# Nanobody side chains against a DUF2835 family protein

The target is a DUF2835 family protein, possibly just one domain of it.

Target sequence: MRDEESICRIIFQINLERQDMENYYAGRLTRFAGLSEDGRRVVLPASAFRPFVTESGVHGRFELVYQLTEKRIVSLRRLAPNSD

Starting nanobody, numbered sequentially along the chain: QVQLVESGGGLVQAGGSLRLSCAASGRTSSLSLMGWFRQAPGKEREIVGAIDLGDGSTYYADSVRGRVTISRDYAQNTVYLQMNSLKPEDTAVYYCAARSFFVGSLREALRYADYWGQGTQVTVSS

Predicted structure:
Amino acid sequence: MRDEESICRIIFQINLERQDMENYYAGRLTRFAGLSEDGRRVVLPASAFRPFVTESGVHGRFELVYQLTEKRIVSLRRLAPNSD
Amino acid sequence: QVQLVESGGGLVQAGGSLRLSCAASGRTSSLSLMGWFRQAPGKEREIVGAIDLGDGSTYYADSVRGRVTISRDYAQNTVYLQMNSLKPEDTAVYYCAARSFFVGSLREALRYADYWGQGTQVTVSS
């Protein structure tokens, strides 16, 4: 059976200012929470967004692919600005 | 690489109160969700409640709703379970559980917790 291989995909918007990222690396807050386009709660470690940090923070529409029963993130990638 | 240690269990009279603690140690900075399960003899483990470590939102199972409160110590990675109006059917081993990230409800996410404590016995006498 392939229960452990259940792969889920969710799309969500992030708007994290540079200061938010700096505060999270300082150890005060270690994660961000938000809602996906379909209304589900998404909670990820702040460190997962480090590859996307710019001088203005982290912004954009993101795709998370994850294993349902495992804590393992398969991929996190920024989607093109044209979401349609 | 995260350890969870429960404490505060014991014997209490029906109608009484008890406060359980769960201290997390190790690489705790990645934890996003903590909560409590219980298992009575001969029964399956069931969720008691959960807390989102970021925004403090909570979930409580129907069997304990209105009688329990989950809270967090900001200075420590410690989560508490305050239990009031205890009944003999609350007798069980109570387990702390934790998870690093999640999508969806607190209830469903905690079912697949990454870390579990050893459990603490709560016995409610009539």

Every structure and binding effect described here is a computational prediction, not a measurement.

## The core of CDR3

G104D is predicted to bind worse than the starting design, our initial running best. Binder G104 makes a backbone-to-backbone hydrogen bond with target R41. Aspartate might seem a natural partner for arginine, but the variant cannot be placed reliably on the target. The backbone pairing may depend on glycine's small size or flexibility.

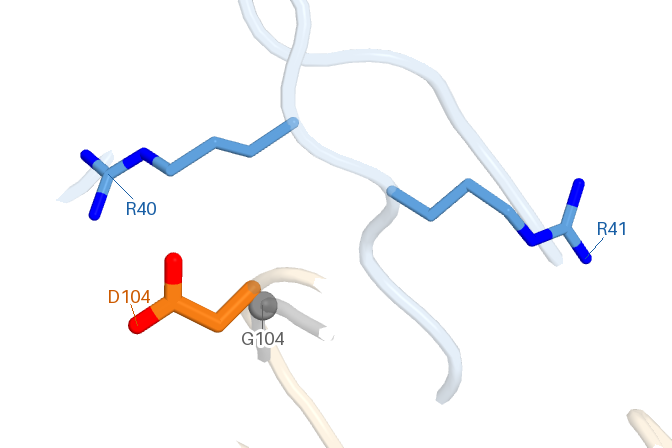
G104D near target R40 and R41, with the old side chain gray, the new one orange and target residues blue. Each close-up shows one of several predicted models, with close polar atoms joined by dashes; some don't hold up in repeat predictions, and the text doesn't count them.

V103M is disfavored by the calculation. The binder's valine rests against target V42 and Y66, whereas methionine yields no dependable pose. Both are hydrophobic, so the longer, more flexible shape is the likelier problem.

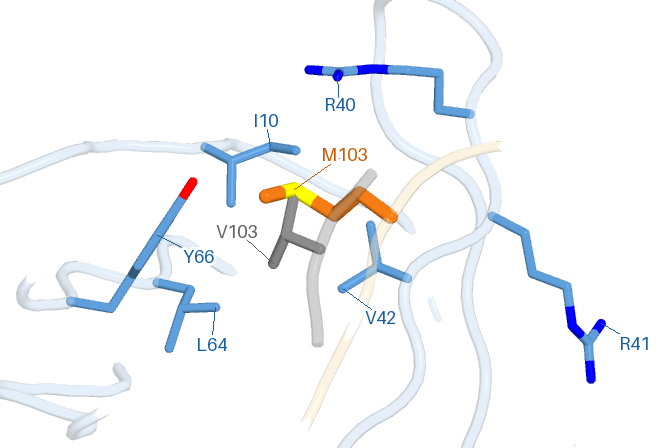
V103M among target I10, V42, L64 and Y66.

V103F also underperforms in silico. An aromatic ring could in principle stack with target Y66, yet the binding mode becomes uncertain. The space beside target V42 may suit only a compact group.

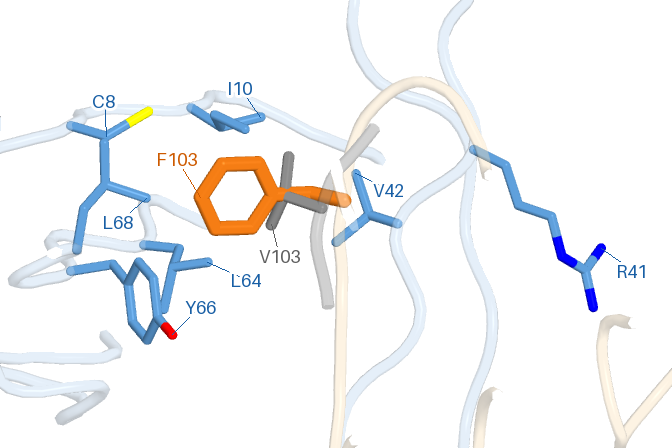
V103F beside target I10, V42, Y66 and L68.

G104S is a predicted loss. Serine is small and uncharged, but the model no longer settles on a complex. Even a modest side chain seems to disturb the backbone pairing with target R41.

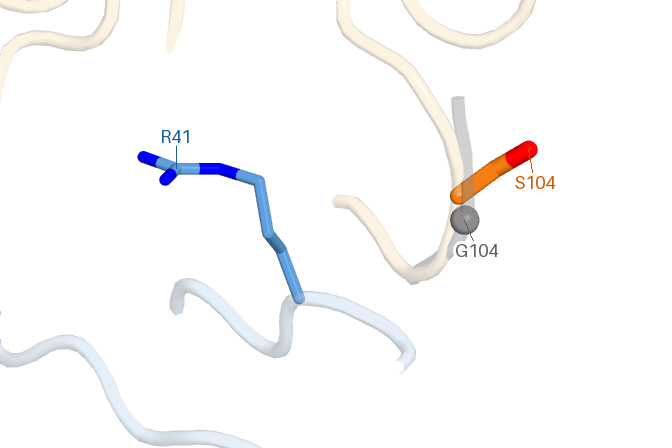
G104S next to target R41.

G104R is predicted to impair binding, again without a trustworthy pose. It brings positive charge near target R40 and R41, but since acidic and neutral replacements also lose, giving up glycine is the simpler explanation.

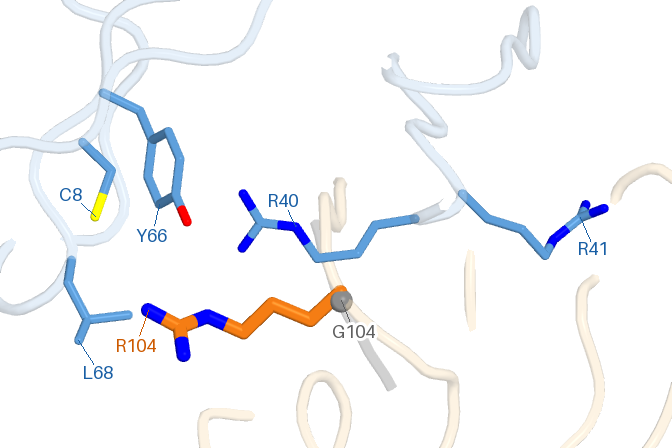
G104R near target R40, R41, Y66 and L68.

S100T/F101I is disfavored. Binder S100 has no consistent target contact, while F101 nestles among target L44, Y66, K71, R72 and I73. The variant's placement is unresolved. Removing the ring is the natural suspect, though this pair does not separate the two mutations.

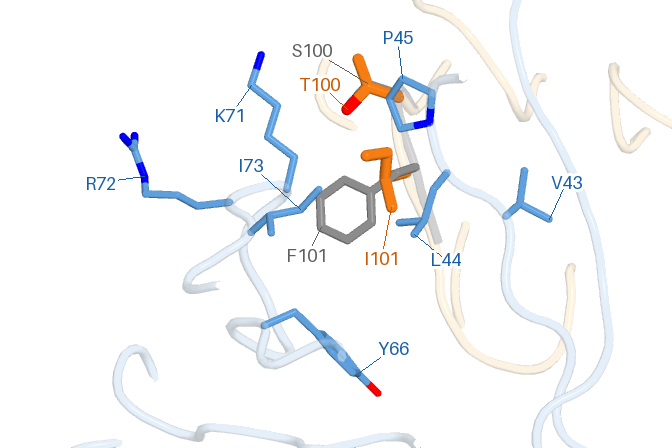
S100T/F101I laid onto the earlier design's pose, near target L44, Y66, K71 and I73.

V103T is predicted to bind worse and leaves the pose in doubt. Threonine keeps valine's branched shape but puts a hydroxyl where a methyl was, facing target V42 and Y66. Together with the methionine and phenylalanine results, this suggests a need for a side chain both compact and nonpolar.

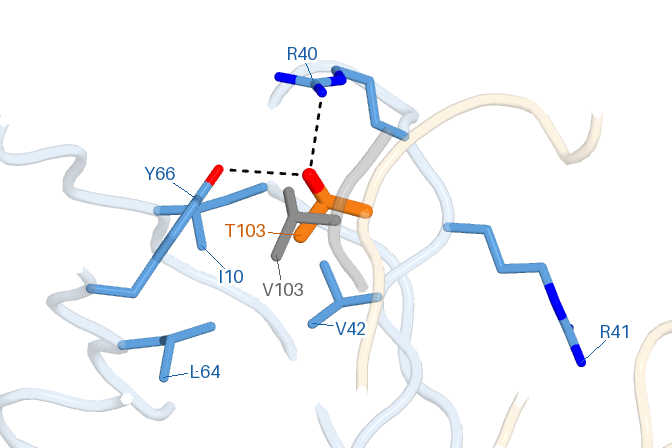
V103T among target I10, V42, L64 and Y66.

## The loops around target R31 and L44

L53E underperforms the running best in silico. Binder L53, in CDR2, only grazes target R31. Glutamate could offer a salt bridge, but no reliable complex emerges, and so light an original contact does not explain why.

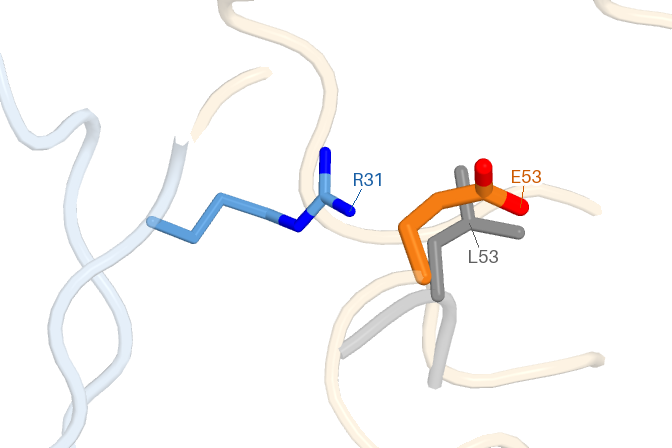
L53E beside target R31.

S32Y leaves predicted binding about unchanged. In CDR1, serine hydrogen-bonds to target R31; tyrosine instead bonds to the backbone of target T30 and lies against R31, V43, L44 and P45. Binder D52 gains a salt bridge with R31, while binder L31 loses its backbone hydrogen bond to that residue. The gains and losses may cancel, and serine stays.

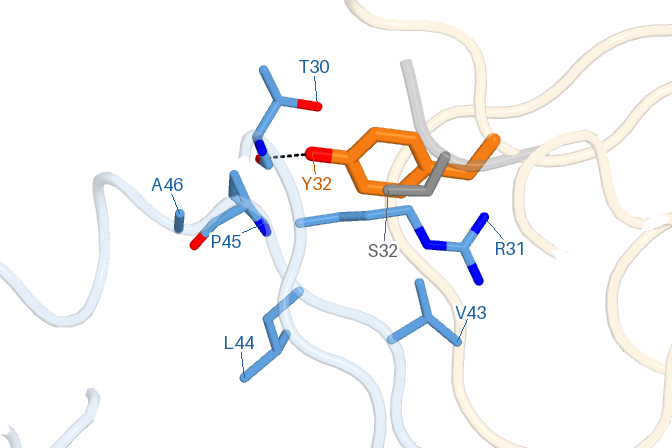
S32Y near target T30, R31, V43, L44 and P45.

F101L is a predicted loss, with no well-defined pose. Here the CDR3 phenylalanine is replaced on its own. Leucine remains hydrophobic, but probably cannot fill the space among target L44, Y66 and I73 as a broad, flat ring does.

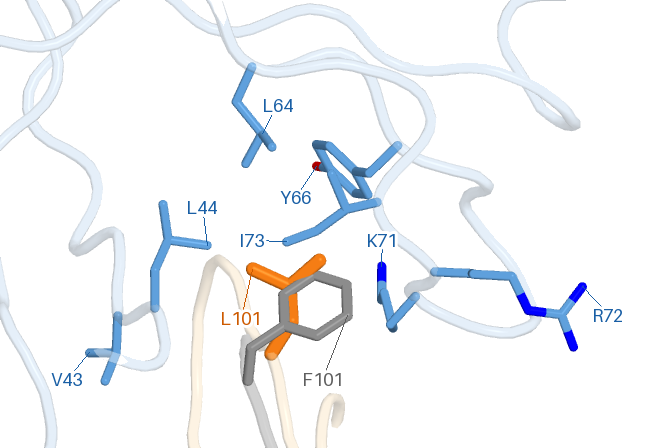
F101L among target L44, L64, Y66 and I73.

G54S is a large predicted gain and becomes the running best. Glycine just brushes target R31, and serine makes only light contact with R31, A33 and V43. More changes around it: binder T28 gains a backbone hydrogen bond to R31, L53 settles against R31, and S32 against V43. Binder S32 loses its hydrogen bond to R31, and Y112 its contact with target T69. Serine may help indirectly, by reseating CDR1 and CDR2.

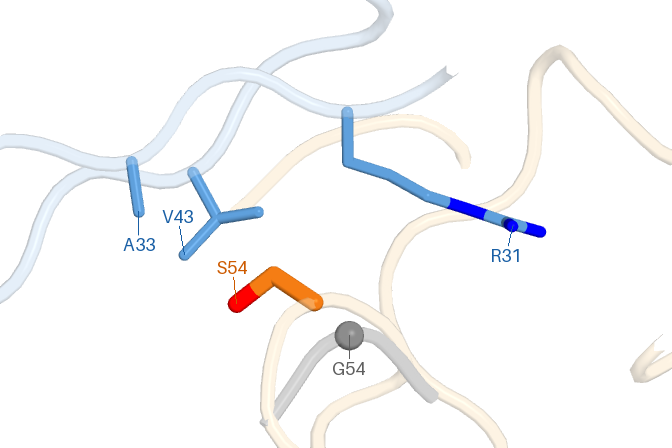
G54S near target R31, A33 and V43.

## The flanks of CDR3 and target R41 and K71

D55S/S100A is predicted to bind worse than the G54S design. Binder position 55 only skims target R41 before and after, though the mutation removes a negative charge near that arginine. Binder position 100 keeps a faint contact with target P45 but loses one with K71. The pair alone cannot apportion the loss.

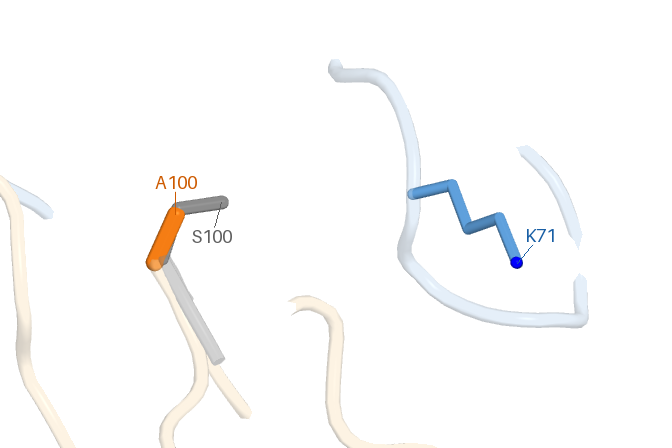
The S100A mutation of this pair, near target K71.

S100A alone is also disfavored, so D55S is not needed to produce a loss. Alanine again stays close to target P45 and loses touch with K71. Serine's hydroxyl may support the loop or its approach to the lysine, although such weak contacts leave the reason uncertain.

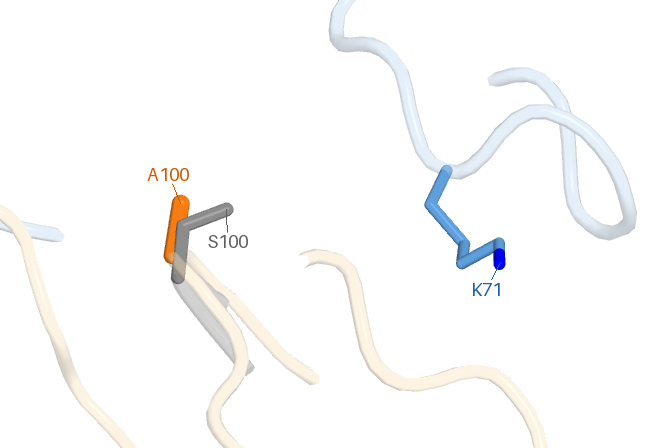
S100A alone, near target K71.

D114Y makes little difference in silico and is not kept. Either side chain lies against target K71. Binder S100 gains a hydrogen bond to the K71 backbone, and Y112 shifts from K71 to target T69. Meanwhile binder T28 loses its bond to target R31, and F101 its contact with target L64. Negative charge at position 114 appears dispensable.

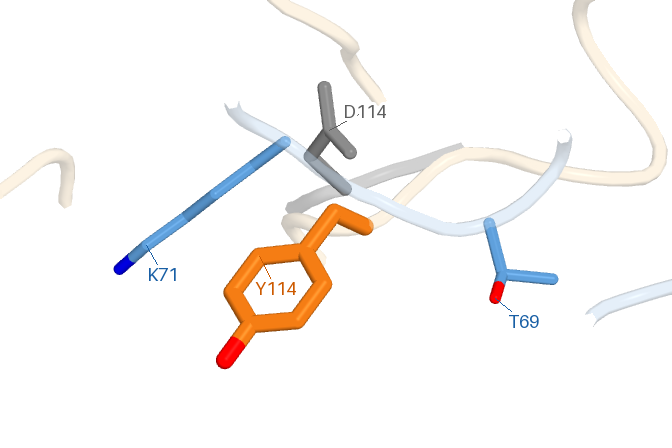
D114Y near target T69 and K71.

G104A is strongly disfavored by the calculation. Adding just a methyl group to the residue that pairs with the backbone of target R41 leaves no credible pose. All the replacements tried here point to a position with no room for a side chain, or a backbone shape that requires glycine.

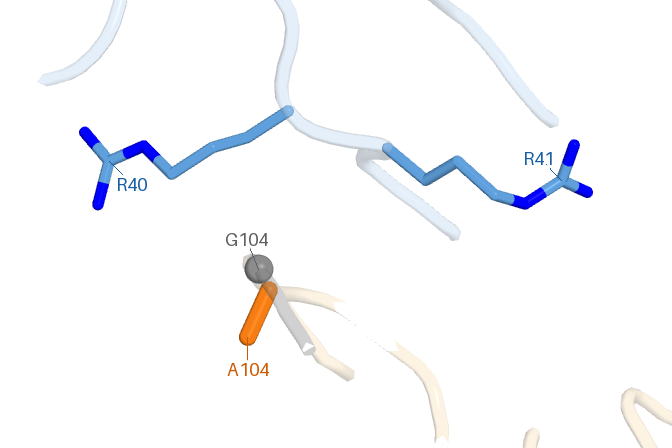
G104A near target R40 and R41.

Y112R is predicted to impair binding. The binder's tyrosine lies against target K71, whereas arginine contacts target L68 instead. An aromatic ring can cover a lysine's hydrocarbon stem, while another positive charge is plausibly unwelcome beside it.

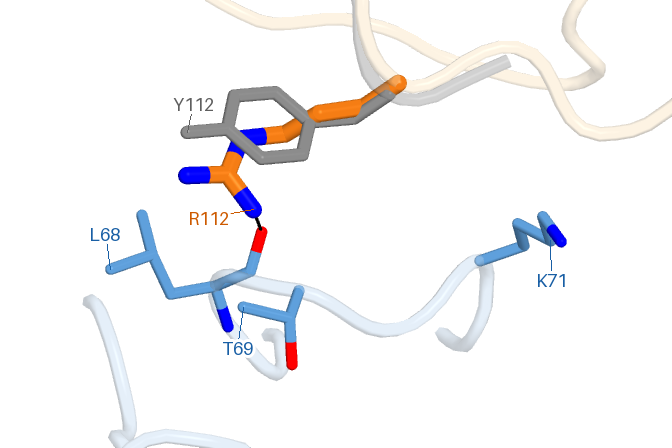
Y112R near target L68, T69 and K71.

L106E/A113Y is a large predicted loss. Binder L106 has only marginal contact with target R41, and the backbone of A113 hydrogen-bonds to target K71. The variant cannot be positioned with confidence. Either the new charge or the bulky ring could disturb CDR3, and neither is tested alone.

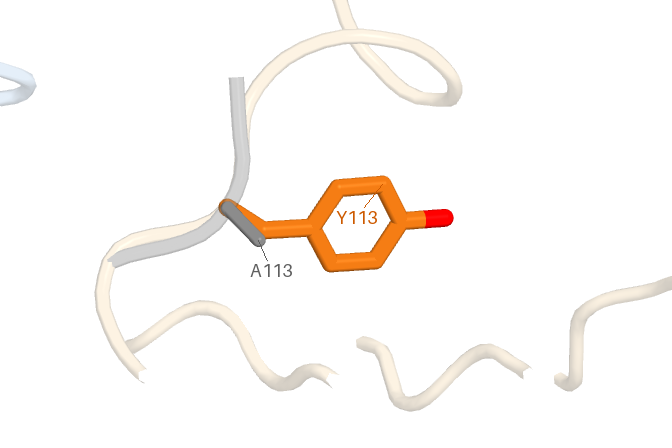
A113Y laid onto the earlier design's pose, with no target residue close enough to be drawn.

A113I/D114E outperforms the running best in silico, and both mutations are carried forward. Binder position 113 retains its backbone hydrogen bond to target K71, and position 114 still rests on that lysine. Binder Y112 regains target T69, while F101 loses target L64. These small shifts do not clearly explain the gain or assign it to either mutation.

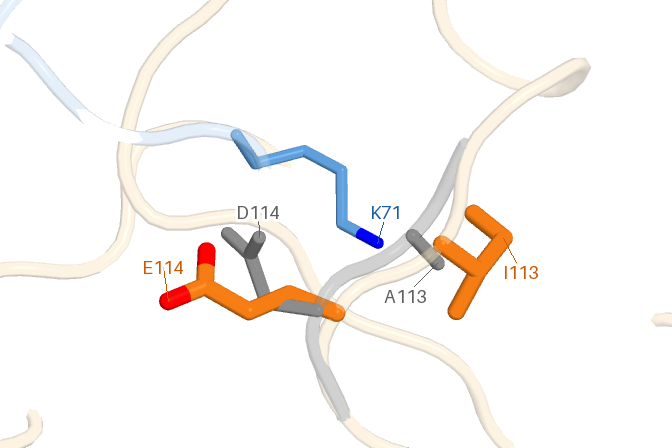
A113I/D114E beside target K71.

R99D is predicted to improve binding and becomes the running best. The binder's arginine hardly reaches target K71, whereas aspartate sits against it and forms a salt bridge. Binder F101 recovers its contact with target L64, though I113 loses its backbone bond to K71. Replacing a like charge with an opposite one is the likely benefit.

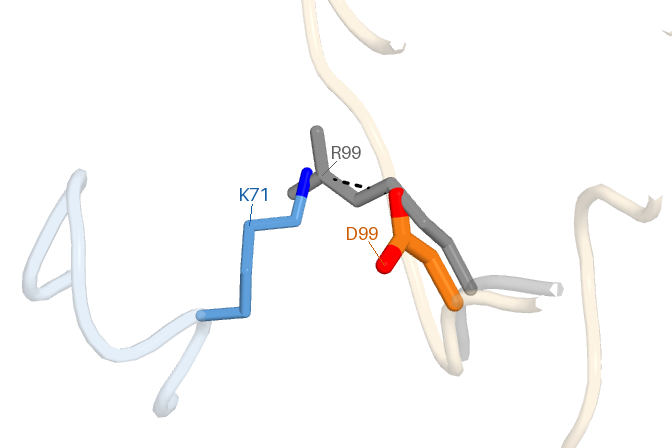
R99D beside target K71.

## The whole interface

The best design overall carries G54S/R99D/A113I/D114E. It is predicted to bind far better than the start, and its interface is modelled with confidence.

Final sequence: QVQLVESGGGLVQAGGSLRLSCAASGRTSSLSLMGWFRQAPGKEREIVGAIDLSDGSTYYADSVRGRVTISRDYAQNTVYLQMNSLKPEDTAVYYCAADSFFVGSLREALRYIEYWGQGTQVTVSS

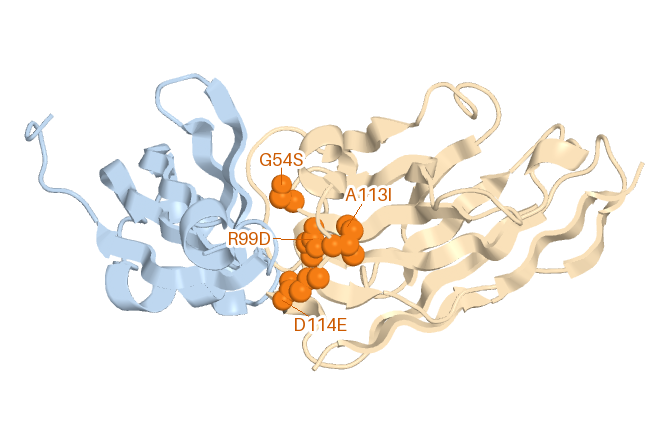
The final complex, with the target pale blue, the binder pale orange and side chains that differ from the start as orange spheres.

The predictions favor preserving the core of CDR3. Binder F101 supplies an aromatic ring to the patch around target L44, L64, Y66 and I73, and V103 fits a compact, nonpolar group against target I10, V42 and Y66. Binder F102 and G104 pair their backbones with target V43 and R41, and position 104 accepts none of the alternatives to glycine tried.

Around this core, the calculations favor acidic partners for the target's basic residues. Binder D99 forms a salt bridge with target K71, which Y112 and E114 also flank. Binder D52 and D55 pair with target R41, and E108 with R40. Small polar serines are preferred at binder positions 54 and 100, with S54 hydrogen-bonding to R41 in the final model. Target R31 is held by the backbone of binder T28 and L31 and the side chain of L53, although the binder's framework R72 leaves a like charge nearby.

The predictions argue against leucine in place of the ring at 101, larger or polar residues at 103, any side chain at 104, and arginine at 99 or 112 near target K71. Nor do they reward acidic residues everywhere: at binder positions 53 and 104 these are disfavored despite a neighboring target arginine.